A tryptophan just ahead of the paired cysteines was the most distinctive residue of the site on this target, a glutaredoxin family protein from Actinomycetes. The binder was a nanobody, numbered here sequentially along its chain rather than by an antibody scheme. Every structure and effect below came from computer prediction of the complex, and none was measured.

Target: MSEKTITMYGAEWCGDCRRTKKQLTELGVDFDYIDLVVEPEKADEAKEISGRTNIPVVVYPDGSHQVEPTNPEVLAKLKYLSFV

Starting nanobody: DVQLVESGGGLVQAGGSLGLSCAASGTISSSNAMGWYRQAPGKQREMVATSPTGRPTVYADSAKGRFTISRDNAKNTVYLQMNSLKPEDTAVYYCNYLSISEGGRALNYWGQGTQVTVSS

Predicted structure:
């Protein structure tokens, strides 16, 4: 079973991470942001989830994930899961 | 590709001091974090201190007031000065290097570890 909240792995140094974090924040969606800059060991977690080194990695309560998603892709997933 | 070489571990009496260093070589990013983690037998690896580029240093509570992390960016080297050592500080200490590329790739590198043993 998935966790009850959305988890986003990212870093402020990453443009796509800033964009997706801003999208989730502006939509008012509850999410746990894991800041890789101050928790570097979590980068290994993100890689284990996605199989890739690309960030951001967004993990949803149904156990699915997205890697470097576009804003429309995130929105579609949020609608599917009834977050918005 | 980043290679990390740790040094400075050893045996020290309780109350003593020890300095660790870790030099990074290879493809060095401008956006990186260097730090120290440790793992005692039978325990999970835990953060001791991390020094991200352009951000404040982060210390674990167990390290505050006793340990100081510093960097020499020209040498791509991170240091950990450990003072007032306790037997509880006995562990393998690992150097960590996190690189974040402009393309949004997070690459994490770990050293081989250096043993620190604090005798009572």
């Amino acid at each position: 079973m998935s966790e009850k909240t959305i988890t986003m792995y990212g870093a402020e140094w990453c443009g796509d991470c800033r964009r997706t974090k801003k999208q989730l924040t502006e939509l008012g969606v509850d999410f746990d942001y894991i800041d890789l800059v101050v928790e570097p060991e979590k980068a290994d977690e993100a890689k284990e989830i996605s199989g890739r080194t690309n960030i951001p990695v967004v993990v949803y309560p149904d156990g699915s994930h997205q890697v470097e998603p576009t804003n429309p892709e995130v929105l579609a997933k949020l609608k599917y899961l009834s977050f918005v | 590709d980043v290679q990390l070489v740790e040094s400075g571990g050893g045996l020290v009496q309780a109350g003593g001091s020890l300095g660790l260093s870790c030099a990074a070589s290879g493809t060095i990013s401008s956006s990186n974090a260097m730090g120290w983690y440790r793992q005692a037998p039978g325990k999970q690896r835990e953060m001791v201190a991390t020094s991200p580029t352009g951000r404040p240093t982060v210390y674990a509570d167990s390290a505050k007031g006793r340990f100081t992390i510093s960097r020499d960016n020209a040498k791509n080297t991170v240091y950990l000065q450990m003072n007032s050592l306790k037997p509880e500080d006995t562990a393998v200490y690992y150097c960590n290097y996190l690189s974040i590329s402009e393309g949004g790739r997070a690459l994490n590198y770990w050293g081989q570890g250096t043993q620190v043993t604090v005798s009572s």

In the starting model, the binder's S31, P52, T53 and I100 surrounded that tryptophan, W13. CDR3 paired its backbone with the target's T53 and I55, while the binder's R55, Y37, N108 and W110 engaged the acidic target residues D35, E41 and D44.

The first candidate, S31V+R55K+G104L+A106R, was computed to be strongly unfavorable. No reliable docking emerged, so its contacts could not be read. The swaps had touched CDR1 beside the target's W13, the salt bridge to D35, and the small CDR3 residues that supplied backbone hydrogen bonds.

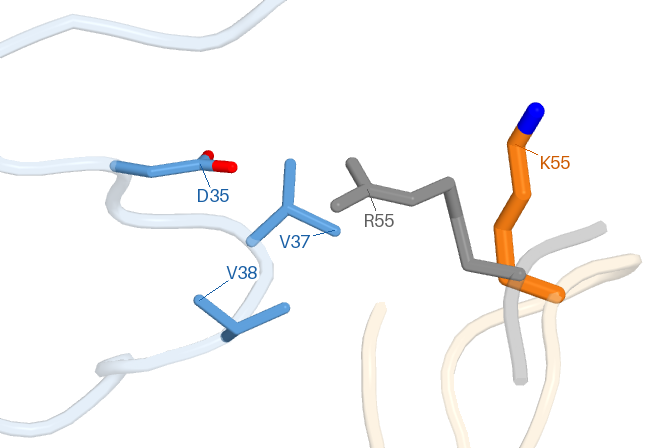
R55K, overlaid on the earlier pose near target D35, V37 and V38, with the old side chain gray, the new one orange and target residues blue. Here and below, any dashes link polar atoms that lie close in one sampled model; a bond that most other predictions lack is treated as absent in the text.

N32Y+L98Y+I100Y+A106L also came out as strongly unfavorable, again without a trustworthy pose. L98 had rested against the target's L36 and P40, and I100 against A11, W13 and I55. Aromatic rings there, with a larger residue at 106, may have overfilled the interface.

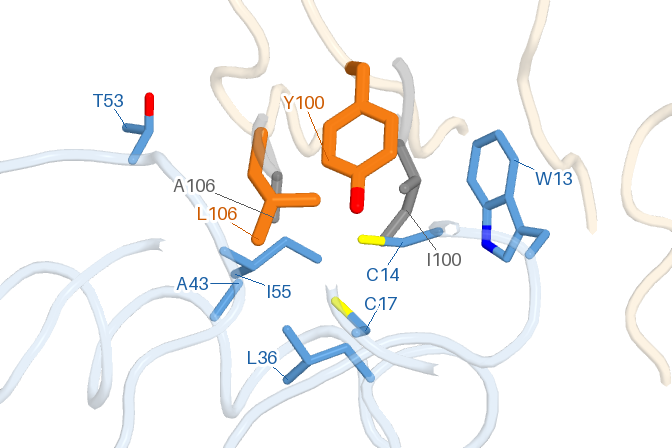
I100Y and A106L near target W13, L36, T53 and I55.

For N32F+R105W, the computed effect was unfavorable. Binder residue 32 only grazed the target's W13 before and after. R105 had hydrogen-bonded to the target's T53 and N54, whereas tryptophan merely leaned on T53, apparently a poor trade on this polar loop.

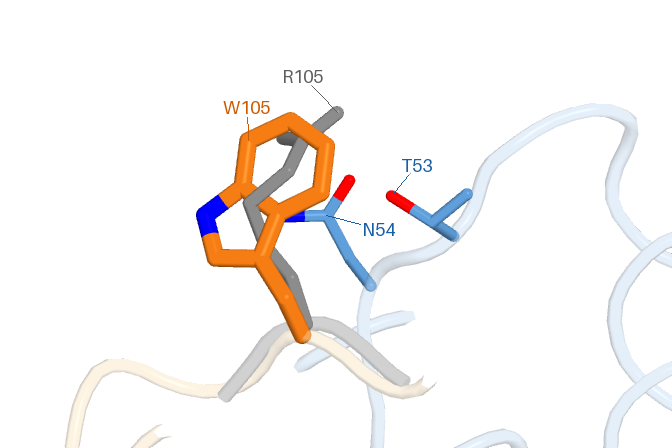
R105W beside target T53 and N54.

I100M+R105D was likewise computed to be unfavorable. Aspartate preserved the hydrogen bonds at 105, but methionine kept only the target's W13, letting go of A11 and I55. The binder's R55 also lost its salt bridge. Branched isoleucine may have filled its hydrophobic niche better, though the charge reversal could also have mattered.

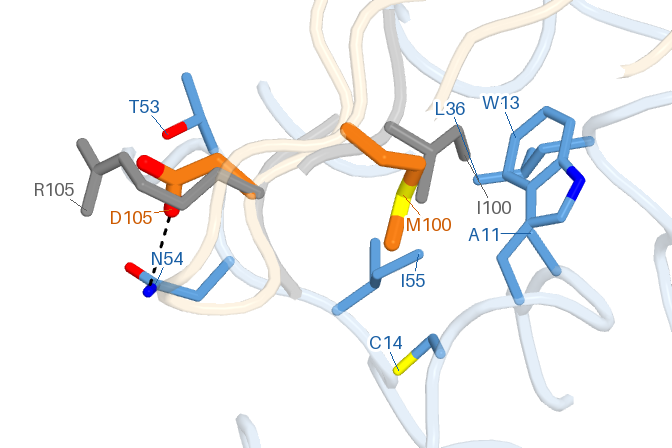
I100M and R105D with target A11, W13, T53, N54 and I55.

The calculation judged V58I+R105P strongly unfavorable. In CDR2, isoleucine met the target's V38 just as valine had. Proline, which cannot donate a hydrogen bond, retained only packing against the target's T53. Its rigid ring may also have strained CDR3, despite a new backbone bond from the binder's E102 to G15.

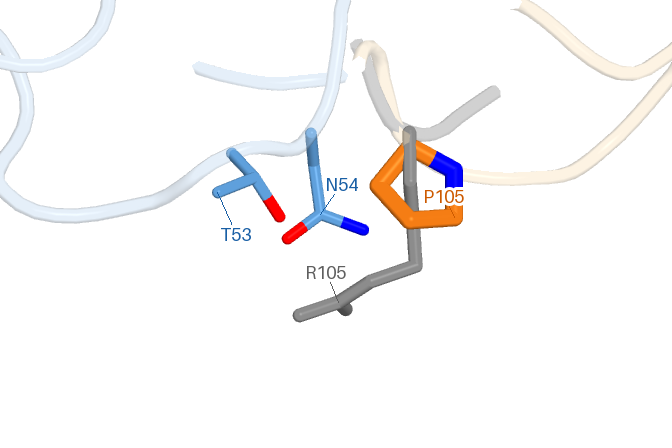
R105P next to target T53 and N54.

With G104P+N108S, the computed result was markedly unfavorable. Proline kept the backbone bond to the target's I55 and added contact with E68. Serine, however, seemed too short to reproduce the hydrogen bonds N108 had made to the target's D44 and P40 backbone. The binder's S31, P52 and T53 also came away from W13.

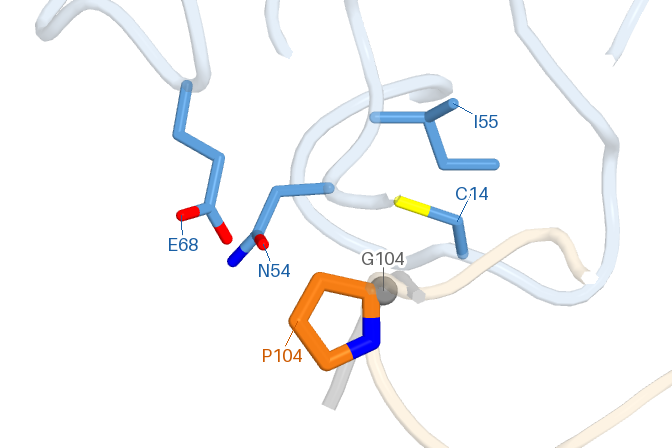
G104P among target C14, N54, I55 and E68.

P52Y+L98M+I100H+R105Y was computed to be strongly unfavorable and could not be placed with confidence. It altered much of the hydrophobic contact around the target's W13, L36 and V37, along with the polar link at 105, so no single cause could be identified.

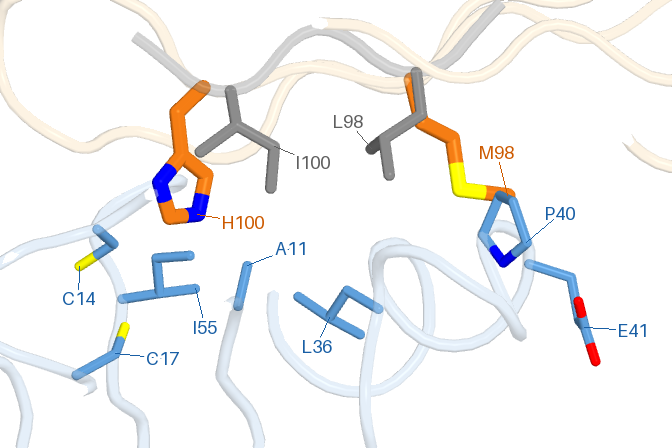
I100H and L98M, overlaid on the earlier pose near target A11, L36, P40 and I55.

A33K+P52E+L98V+G104M, too, was heavily unfavorable in the calculation, with no dependable pose. The binder's A33 and P52 had faced the target's W13 and V37, a nonpolar surface that would probably accommodate new charges poorly.

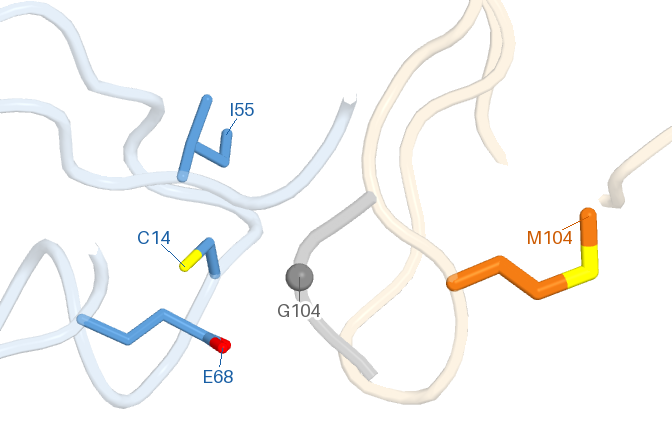
G104M, overlaid on the earlier pose beside target C14, I55 and E68.

A large unfavorable effect was computed for N32T+T50S+T53I+G104L. Binder residues 32 and 50 remained marginal, 53 still touched the target's W13, and leucine kept the backbone bond to I55 without adding anything. The binder's R55 slipped off V37 and its N108 off A43, but these small changes hardly explained the drop.

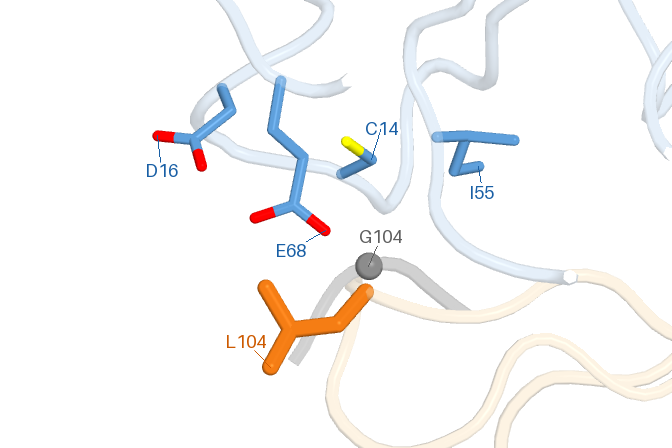
G104L near target C14, D16, I55 and E68.

A106V+N108D was computed to be very unfavorable. Valine held the backbone bond to the target's T53 and added packing there. At 108, aspartate replaced a hydrogen-bond donor with a negative charge close to the target's D44. Repulsion was the likely problem, and the binder's P52 and T53 also lost contact with W13.

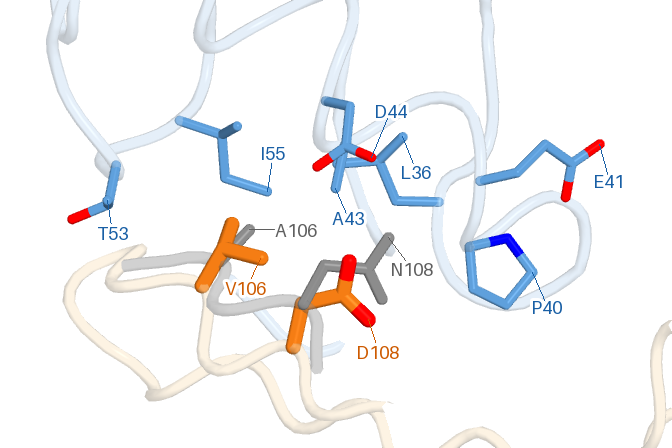
A106V and N108D with target P40, D44, T53 and I55.

N32I+P52A came back from the calculation as unfavorable. Position 32 again stayed peripheral. Proline had lain against the target's W13 and V37, while alanine only brushed V37, suggesting that the ring had provided useful nonpolar surface.

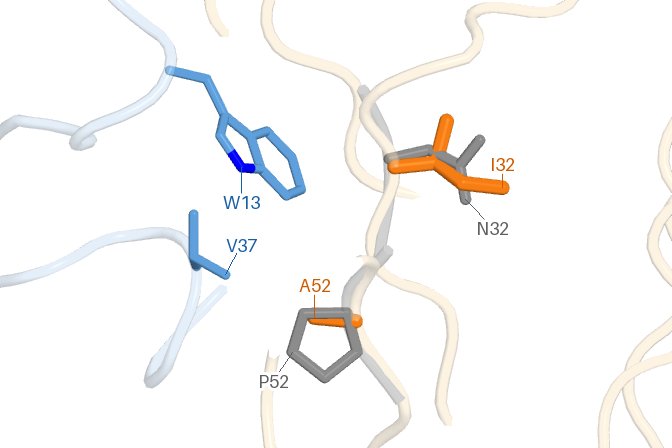
P52A and N32I beside target W13 and V37.

For L107S+N108Y, the prediction was strongly unfavorable. Serine gave up the leucine's contact with the target's T53. Tyrosine spread across P40, E41, A43 and D44 but made none of asparagine's hydrogen bonds, so broader coverage seemed no substitute for polar pairing. The starting nanobody remained the current lead.

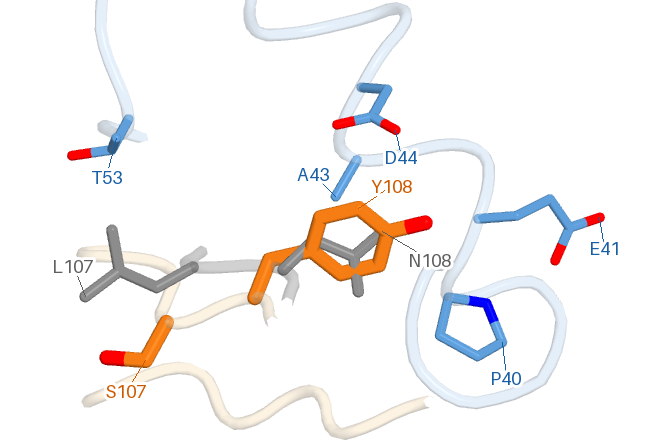
N108Y and L107S with target P40, E41, A43, D44 and T53.

S31R+R105H was computed to be favorable and became the current lead. Serine had simply touched the target's W13, whereas the longer arginine also hydrogen-bonded to its backbone. Histidine both bonded to and packed against the target's T53, although the bond to N54 was absent from this model. Either swap could have supplied the gain, which came despite some lost packing elsewhere.

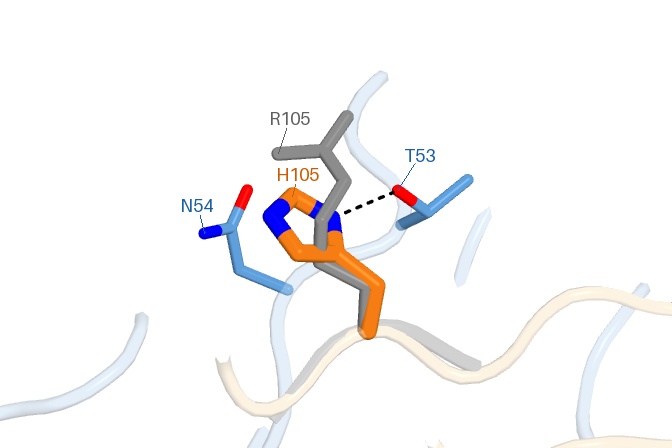
R105H beside target T53 and N54.

Added to that lead, S29Y+A33V+T53I+G104N was computed to be favorable as well, and all its swaps were carried forward. Valine turned alanine's glancing contacts with the target's W13, V37 and P40 into real packing. Asparagine kept the backbone bond to I55, met C14 and hydrogen-bonded to D16, a bond that leucine and proline could not offer. The binder's Y29 made no lasting contact and its I53 only skimmed W13. V33 and N104 were therefore the likelier contributors, though neither was tested alone.

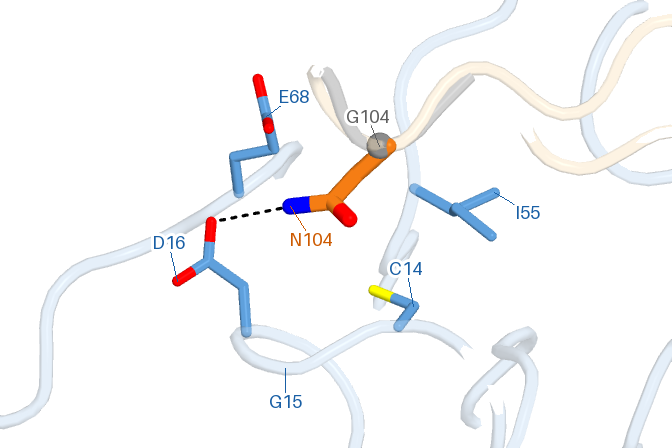
G104N among target C14, G15, D16, I55 and E68.

Against the new lead, R55W+H105W was computed to be unfavorable. W55 exchanged the salt bridge with the target's D35 for contact with E12 and W13, while staying on V37. W105 touched N54 but lacked the hydrogen bonds that histidine had by then made to the target's T53 and N54. Extra aromatic surface apparently could not repay those polar losses.

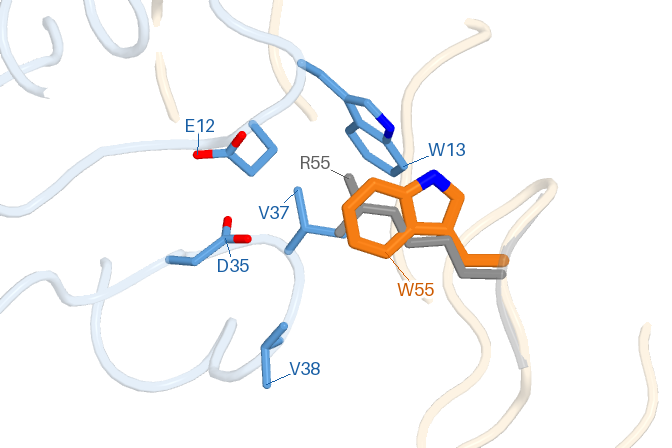
R55W near target E12, W13, D35 and V37.

I53W+L98P+L107F+N108M gave a strongly unfavorable computed result and no credible pose. Among other changes, it removed the leucine lying against the target's L36 and P40 and the amide bonded to D44, either of which might have unsettled CDR3.

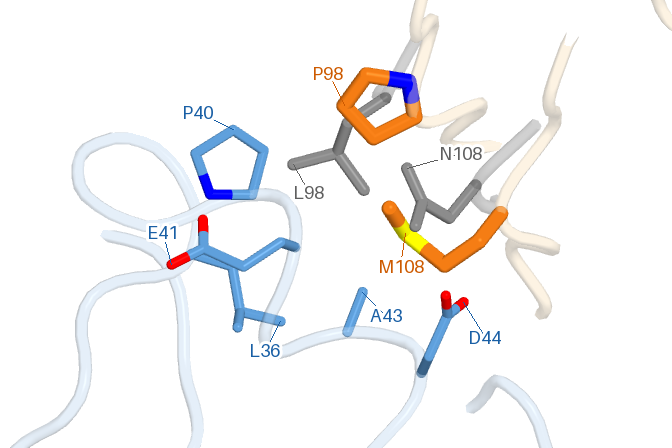
N108M and L98P, overlaid on the earlier pose near target L36, P40 and D44.

R55M+N104L+A106H+L107T was computed to be strongly unfavorable. Histidine reached the target's L36, A43 and K47 and added a bond to the T53 backbone. Yet methionine forfeited the salt bridge to D35, leucine the bond to D16, and threonine the contact with T53. Those losses plausibly outweighed the additions.

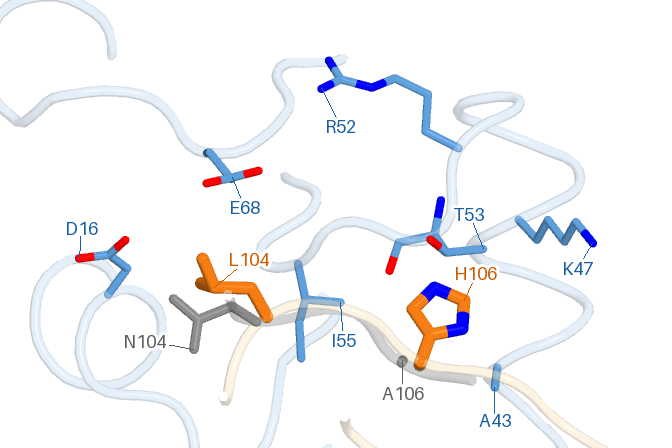
A106H and N104L with target D16, A43, K47, T53 and I55.

The best design overall was thus S29Y+S31R+A33V+T53I+G104N+R105H, with a confidently modelled interface and better predicted binding than the start.

Final nanobody: DVQLVESGGGLVQAGGSLGLSCAASGTIYSRNVMGWYRQAPGKQREMVATSPIGRPTVYADSAKGRFTISRDNAKNTVYLQMNSLKPEDTAVYYCNYLSISEGNHALNYWGQGTQVTVSS

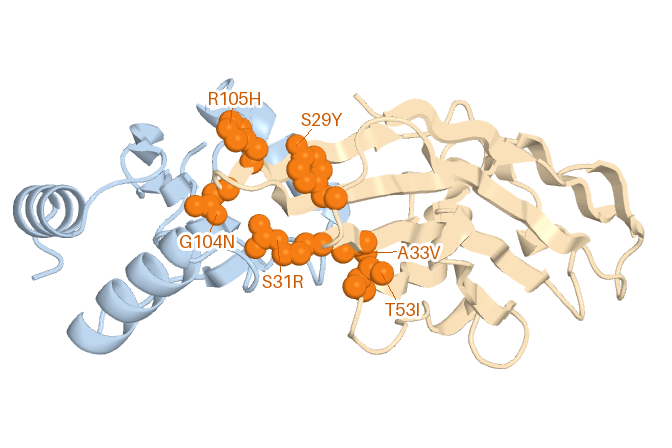
The final complex, with the target pale blue, the binder pale orange and side chains that differ from the start as orange spheres.

Taken together, the predictions favored compact nonpolar side chains over the target's A11, W13, L36, V37 and P40, supplied by the binder's V33, P52, L98 and I100. Around them they favored hydrogen-bond donors: R31 to the W13 backbone, R55 to D35, N104 to D16, N108 and W110 to D44, and Y37 to E41. Along the target's T53 to I55 loop, they favored backbone pairing through 104 and 106, with histidine at 105, a small alanine at 106 and leucine at 107. Because swaps always came in groups, these preferences remained inferences. The predictions argued against bulky or charged groups in the nonpolar center, proline in CDR3, an acid facing D44, and trading polar partners for hydrophobic bulk.